Client: A tyrosine on one of the target's strands sits in the middle of this site. What surrounds it?

Consultant: Isoleucines and a phenylalanine form a hydrophobic patch beside it, with acidic residues around the rim. Bear in mind that every structure and outcome here is computed, not measured in an assay.

Client: The target is a Vibrio ADP-ribosyltransferase: MDMVLDSVLYNRIKKELESSPIAKTHSLDMNFKIAIRNYTSRRYDCINDAIRSENPSQKAQRAIALLDEALNSLPIYEGEWVYRYSCLTKELFESMTKAVGTDSIIYEEAFTSTSKSEFFKFEKKCDYYLKIRHKNGRRIDMFSVYPQEEEVLIPYGSFYKILSFDPDASTFVLEQLLEHEIDCD

The starting design is a 63-residue minibinder: MIEELRRRFRNRELIFTQRVSDSDSSSGGFKPYIINFDADFDLSDPEAVRKLLKVAERILKRR

Backbone model:
Amino acid sequence: MDMVLDSVLYNRIKKELESSPIAKTHSLDMNFKIAIRNYTSRRYDCINDAIRSENPSQKAQRAIALLDEALNSLPIYEGEWVYRYSCLTKELFESMTKAVGTDSIIYEEAFTSTSKSEFFKFEKKCDYYLKIRHKNGRRIDMFSVYPQEEEVLIPYGSFYKILSFDPDASTFVLEQLLEHEIDCD
Amino acid sequence: MIEELRRRFRNRELIFTQRVSDSDSSSGGFKPYIINFDADFDLSDPEAVRKLLKVAERILKRR
């Protein structure tokens, strides 16, 4: 969980970024590039698990804050739609289908990893497709360990409304809500 | 804090996604944790308190 500030891991990620012409020439601060690339590695579960945990370490809290700051330093992705596959338990699937067209709100505590590409392959273990009208996602593929995923990362602690579900395509359509859009005067 | 959250979420549910780790799957599924702000809260439940605090940080915190 506390890998961003480990000097060995830091230097390895920095070297990888300096070896990428696109990442190397990008003007974003190097520590922000490192935070993003660390998230896209196979350790992204550590950051997202820490966000959901009861007692995240101070190192984890700093890593979360650094990644959030890194996203805020990037331009918002101008495409309207982003896409991901999602693994839903029966219980969550049922709750989401009941929420379609209602005022119920999905709250995602963690960062939401998506792709700008509608058609990328996914493991069969994830049966449902999410099409999300995002408000503040940022492209991070230029720093990613997996640039082919064309990742757009939505900040942690995001709210979504479920607009529809298409059973033939196993697809939920979501709309992100900013906090001021939740207010119900 | 609770009164402001009740005002903002009046007449709706907030559905948290939670990662479920089965013994055989690290990619697991997500299950809901549901808060209805129009109902009474069980403040002896530490998970309910934690969820309320996280939502309050996102909604009520100024930047």

How do they meet?

Consultant: The binder's first strand pairs with the backbone of target Ile105 and Tyr107. Its second strand meets target Cys87 and Thr89, and both its helices contribute side chains.

Client: What does p.Leu14Val+p.Pro46Val do to the binder?

Consultant: It is predicted to bind more weakly. On the first strand, Leu14 rests against target Ile105, Tyr107 and Phe159, whereas the shorter valine only grazes the first two. Val46, in the second helix, merely brushes target Glu54. Lost hydrophobic packing is the likelier cause, though neither swap is isolated.

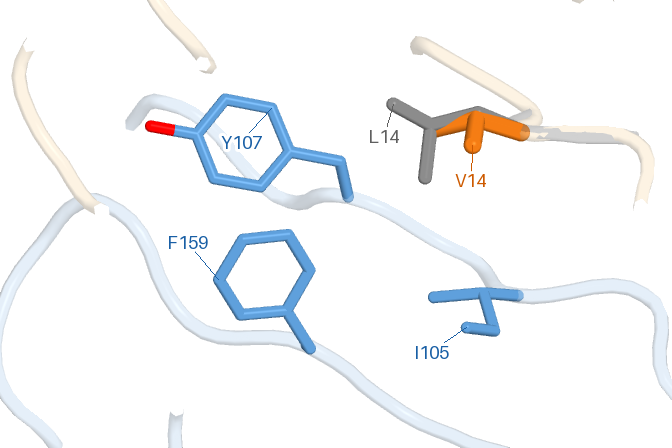
The p.Leu14Val swap beside target Ile105, Tyr107 and Phe159, with the old side chain gray, the new one orange and target residues blue. The close-ups each come from a single predicted structure, whose polar contacts are dashed; the text goes by what most predictions agree on, which may be fewer bonds.

Client: And p.Phe16Tyr?

Consultant: Predicted affinity is much lower. This first-strand ring still lies against target Tyr107 and Glu109, and gains a hydrogen bond to the latter. But neighboring Thr17 loses its bonds to target Tyr107 and Glu108, so accommodating the hydroxyl may disturb the strand.

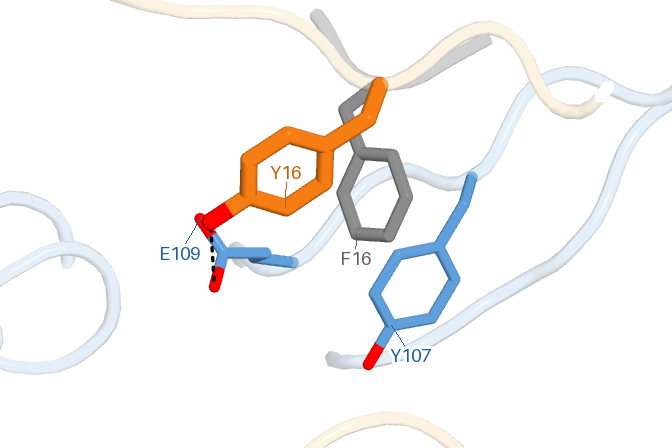
The p.Phe16Tyr swap with target Tyr107 and Glu109.

Client: How about p.Glu13Lys+p.Gly29Ile?

Consultant: The modelled interaction gets stronger, and this becomes the working design. Position 13 keeps its backbone bond to target Ile105, and lysine may suit the acidic surroundings better. In the loop, Ile29 settles against target Cys87, which glycine hardly reached. Binder Arg58 also gains a salt bridge to target Asp68. Either swap could be responsible.

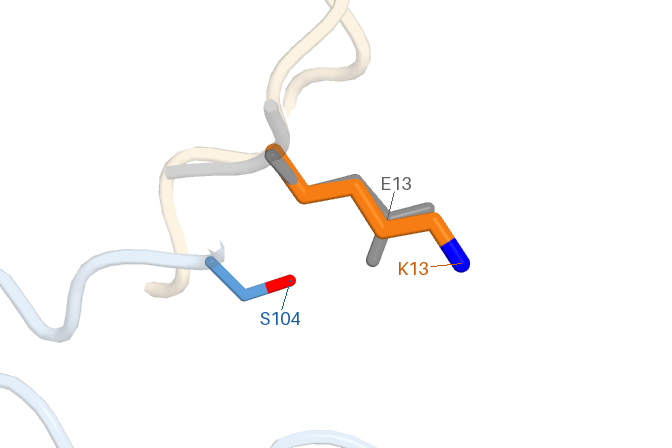
The p.Glu13Lys swap near target Ser104.

Client: What does p.Phe16Tyr do on that background?

Consultant: It is predicted to diminish binding sharply. The ring keeps its partners, with no hydrogen bond this time. In the binder's second helix, Val55 leaves target Tyr107 and Arg58 loses target Asp68. The hydroxyl again seems to unsettle nearby contacts.

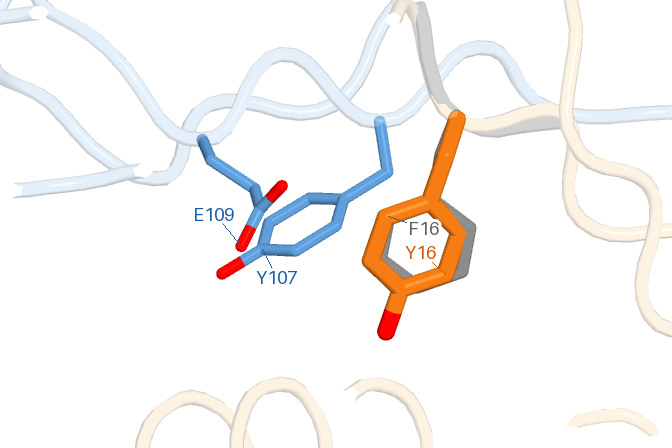
The p.Phe16Tyr swap next to target Tyr107 and Glu109.

Client: And p.Phe16Tyr+p.Phe30Tyr?

Consultant: The modelled interaction gets far weaker. Both positions keep their contacts, including the second-strand backbone bonds from 30 to target Cys87 and Thr89. However, binder Val55 again loses target Tyr107, and Phe9 loses target Phe159. Given its effect alone, Tyr16 is the main suspect.

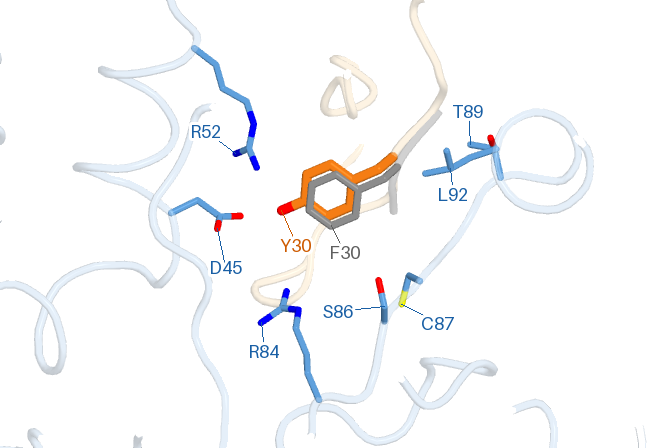
The p.Phe30Tyr swap among target Arg52, Arg84, Cys87 and Thr89.

Client: What about p.Phe30Tyr+p.Arg58Trp?

Consultant: Predicted affinity is lower. Tyr30 adds a hydrogen bond to target Arg84. Trp58 lies against target Tyr156, Gly157 and Phe159, but gives up arginine's salt bridge to Asp68 and its bond to the Tyr156 backbone. Binder Arg62 picks up that aspartate, apparently without making up the difference.

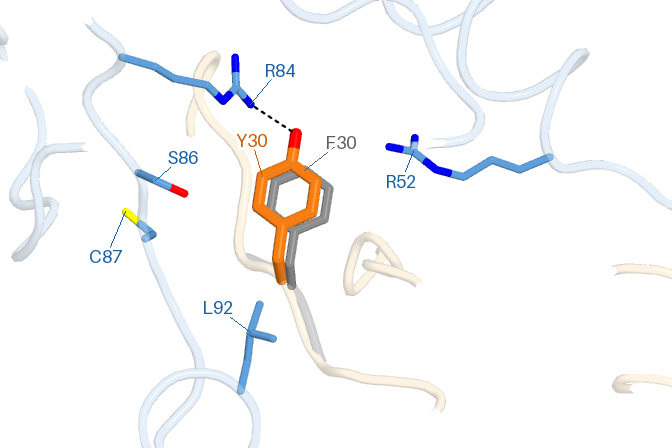
The p.Phe30Tyr swap near target Arg52, Arg84 and Cys87.

Client: And p.Phe30Tyr alone?

Consultant: Predicted binding is essentially unchanged, so the working design keeps phenylalanine. Tyrosine leans on target Arg52 and retains the bonds to Thr89, though not to Cys87. That points to Tyr16 and Trp58 as the costly partners in the paired variants.

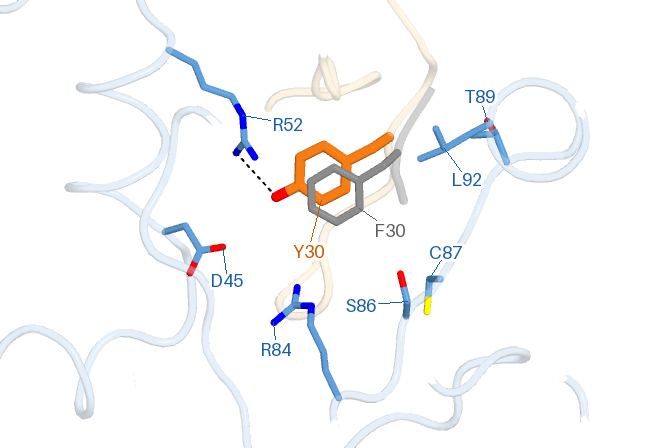
The p.Phe30Tyr swap with target Arg52, Cys87 and Thr89.

Client: How does p.Ile15Leu+p.Gly28Phe fare?

Consultant: This variant is predicted to bind much more weakly. Leu15 preserves the strand pairing and contact with target Ile106, and adds Ser95. In the loop, Phe28 reaches target Tyr44, where glycine only skimmed Cys87. Yet binder Phe30 loses its backbone pairing with target Cys87 and Thr89. The loop may need glycine's flexibility, though Leu15 could contribute.

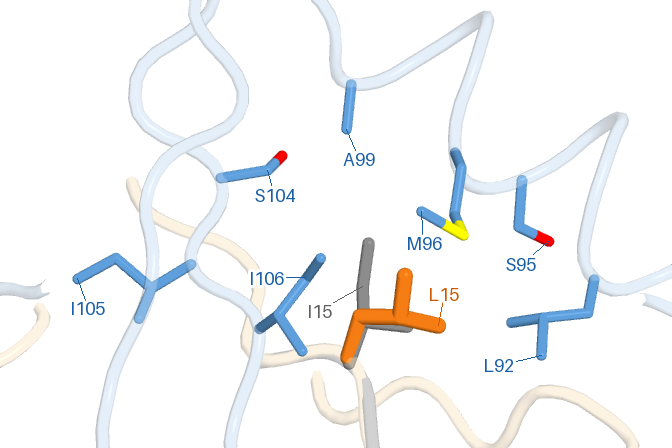
The p.Ile15Leu swap beside target Ser95, Ile105 and Ile106.

Client: What happens with p.Asp22Ser+p.Lys31Gln?

Consultant: The modelled interaction stays about level, and neither swap is kept. Loop position 22 has no lasting contact with either side chain. On the second strand, Gln31 only brushes target Thr89 and Leu92, where lysine rested on Thr89. That contact seems dispensable.

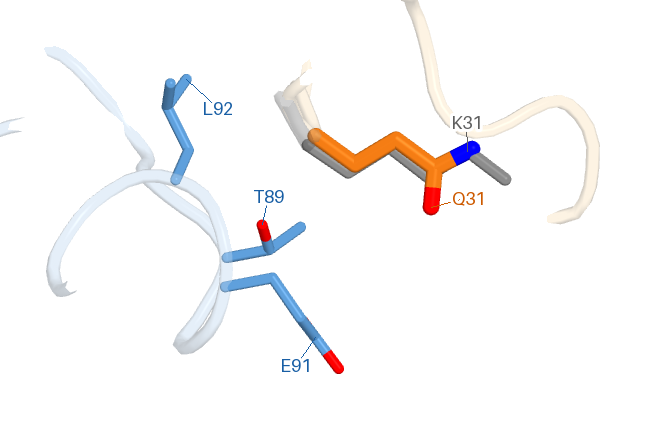
The p.Lys31Gln swap near target Thr89, Glu91 and Leu92.

Client: And p.Gly28Val+p.Val55Ile?

Consultant: Predicted affinity falls steeply. Ile55 touches target Tyr107 and Phe159 just as valine does, and Val28 finds no stable partner. Binder Phe30 loses the same backbone pairing as with Phe28. This strengthens the case for Gly28, although crowding by Ile55 remains possible.

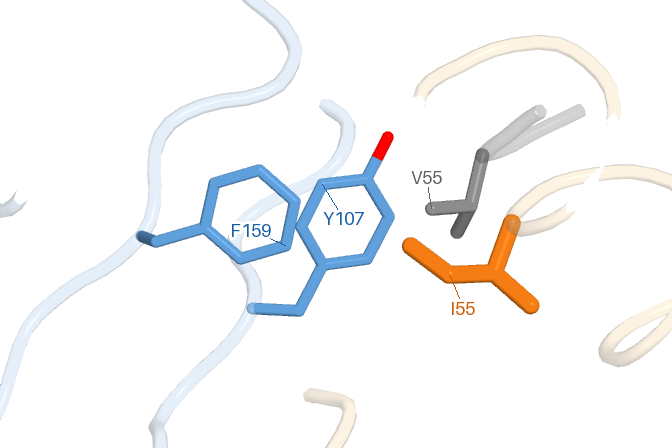
The p.Val55Ile swap against target Tyr107 and Phe159.

Client: What about p.Lys31Trp?

Consultant: It is predicted to diminish binding greatly. Tryptophan keeps lysine's contact with target Thr89 and adds Glu91, but binder Pro32 loses target Ser95, and Arg8 loses its bond to the target Glu179 backbone. Since glutamine appears tolerated, bulk is a likelier problem than lost charge.

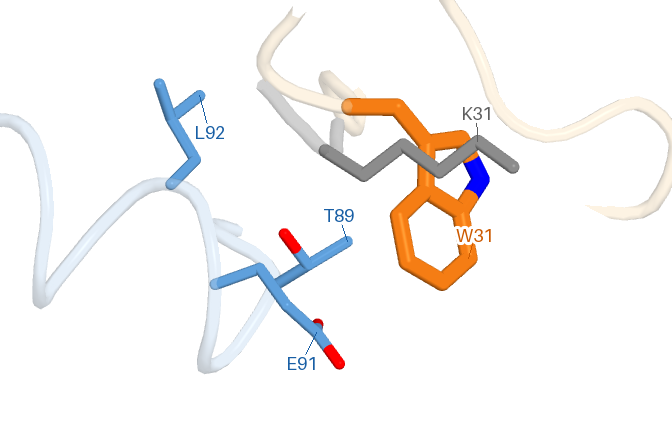
The p.Lys31Trp swap with target Thr89, Glu91 and Leu92.

Client: And p.Phe9Tyr+p.Arg12Lys?

Consultant: The modelled interaction gets much weaker. In the first helix, Phe9 nestles among target Ile105, Phe159 and Ile182, while tyrosine loses Phe159. On the first strand, Arg12 rests on target Asp103 and bonds to the Ile182 backbone, while lysine makes only glancing contacts. A poorly fitting hydroxyl, the missing guanidinium group or both could explain it.

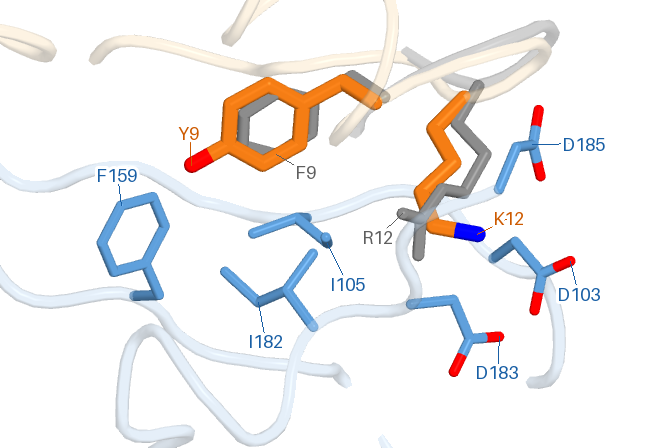
The p.Phe9Tyr+p.Arg12Lys swaps among target Asp103, Ile105, Phe159 and Ile182.

Client: How about p.Arg50Asn+p.Lys54Thr?

Consultant: The variant is predicted to bind more weakly. From the second helix, Arg50 bonds to the backbone of target Arg52 and Ser53, and Lys54 to that of Ile51 and Ser53. Asn50 still touches target Glu54, and Thr54 meets Glu109, but those bonds vanish, probably because the new side chains are too short.

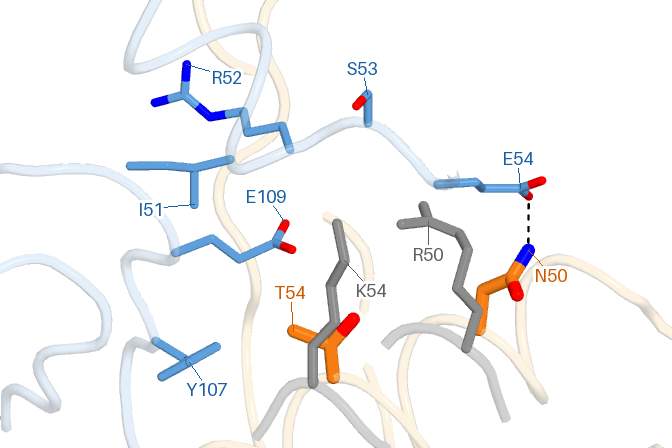
The p.Arg50Asn+p.Lys54Thr swaps near target Ile51, Arg52, Ser53, Glu54 and Glu109.

Client: What does p.Arg6Ile do?

Consultant: It is predicted to boost binding, and joins the working design. Neither side chain at this first-helix position holds a contact with the target. Binder Phe30 gains target Arg52 and loses its bond to Cys87, but that also happens in variants with no benefit. The contacts don't explain this result.

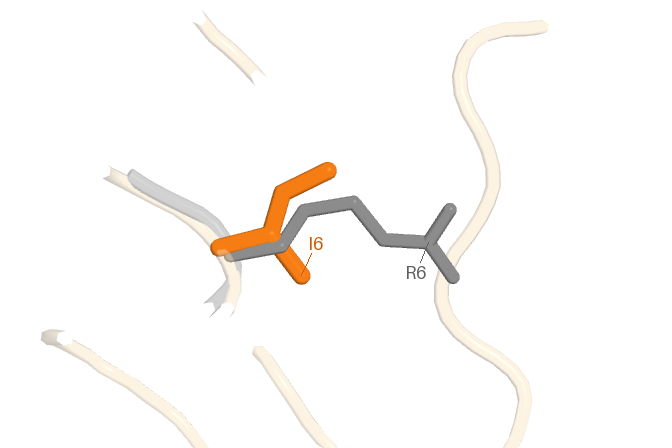
The p.Arg6Ile swap, with no target residue close enough to be drawn.

Client: And p.Phe9Trp?

Consultant: Predicted affinity is far lower. Tryptophan holds none of phenylalanine's contacts with target Ile105, Phe159 and Ile182. The binder shifts its pose, and Arg8 lets go of target Glu179. The larger ring probably cannot fit that hydrophobic patch.

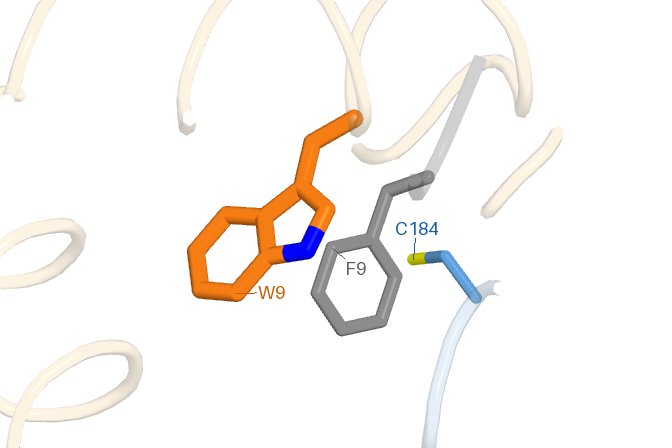
The p.Phe9Trp swap near target Cys184, with the old binder laid onto the new pose.

Client: Which design is best overall?

Consultant: The one carrying p.Arg6Ile+p.Glu13Lys+p.Gly29Ile, which is predicted to bind much more tightly than the start.

Its sequence is: MIEELIRRFRNRKLIFTQRVSDSDSSSGIFKPYIINFDADFDLSDPEAVRKLLKVAERILKRR

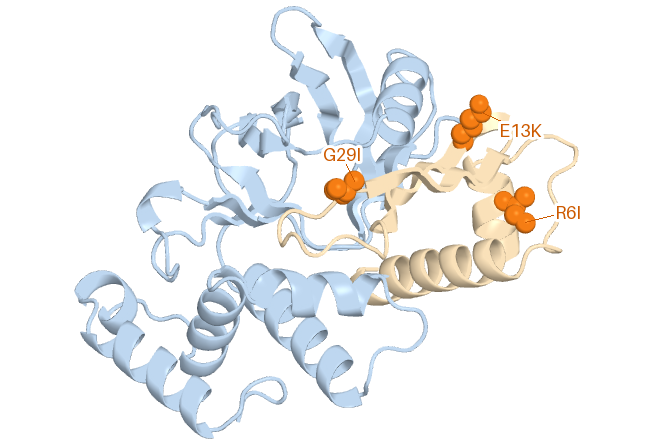
The whole final complex, with the target pale blue, the binder pale orange and side chains that differ from the start as orange spheres.

Client: So what does this target want from a binder?

Consultant: The predictions favor backbone pairing with target Ile105 and Tyr107, supported by well-fitted hydrophobic side chains. Binder Phe9, Leu14, Val55 and Ile59 cover the patch around target Phe159, while Phe16 lies on Tyr107. At the rim, they favor long, basic side chains at binder positions 12, 50, 54 and 58, which reach the target's backbone or acidic groups. Lys13 and Ile29 are favored as a pair, and Ile6 for unclear reasons.

They also favor keeping the second strand paired with target Thr89, probably helped by binder Gly28. Binder position 30 accepts phenylalanine or tyrosine. Avoid tyrosine at 16, tryptophan at 9 or 31, and probably tryptophan at 58 or a shorter side chain at 14. In these models, a new contact often fails to pay when existing ones are lost.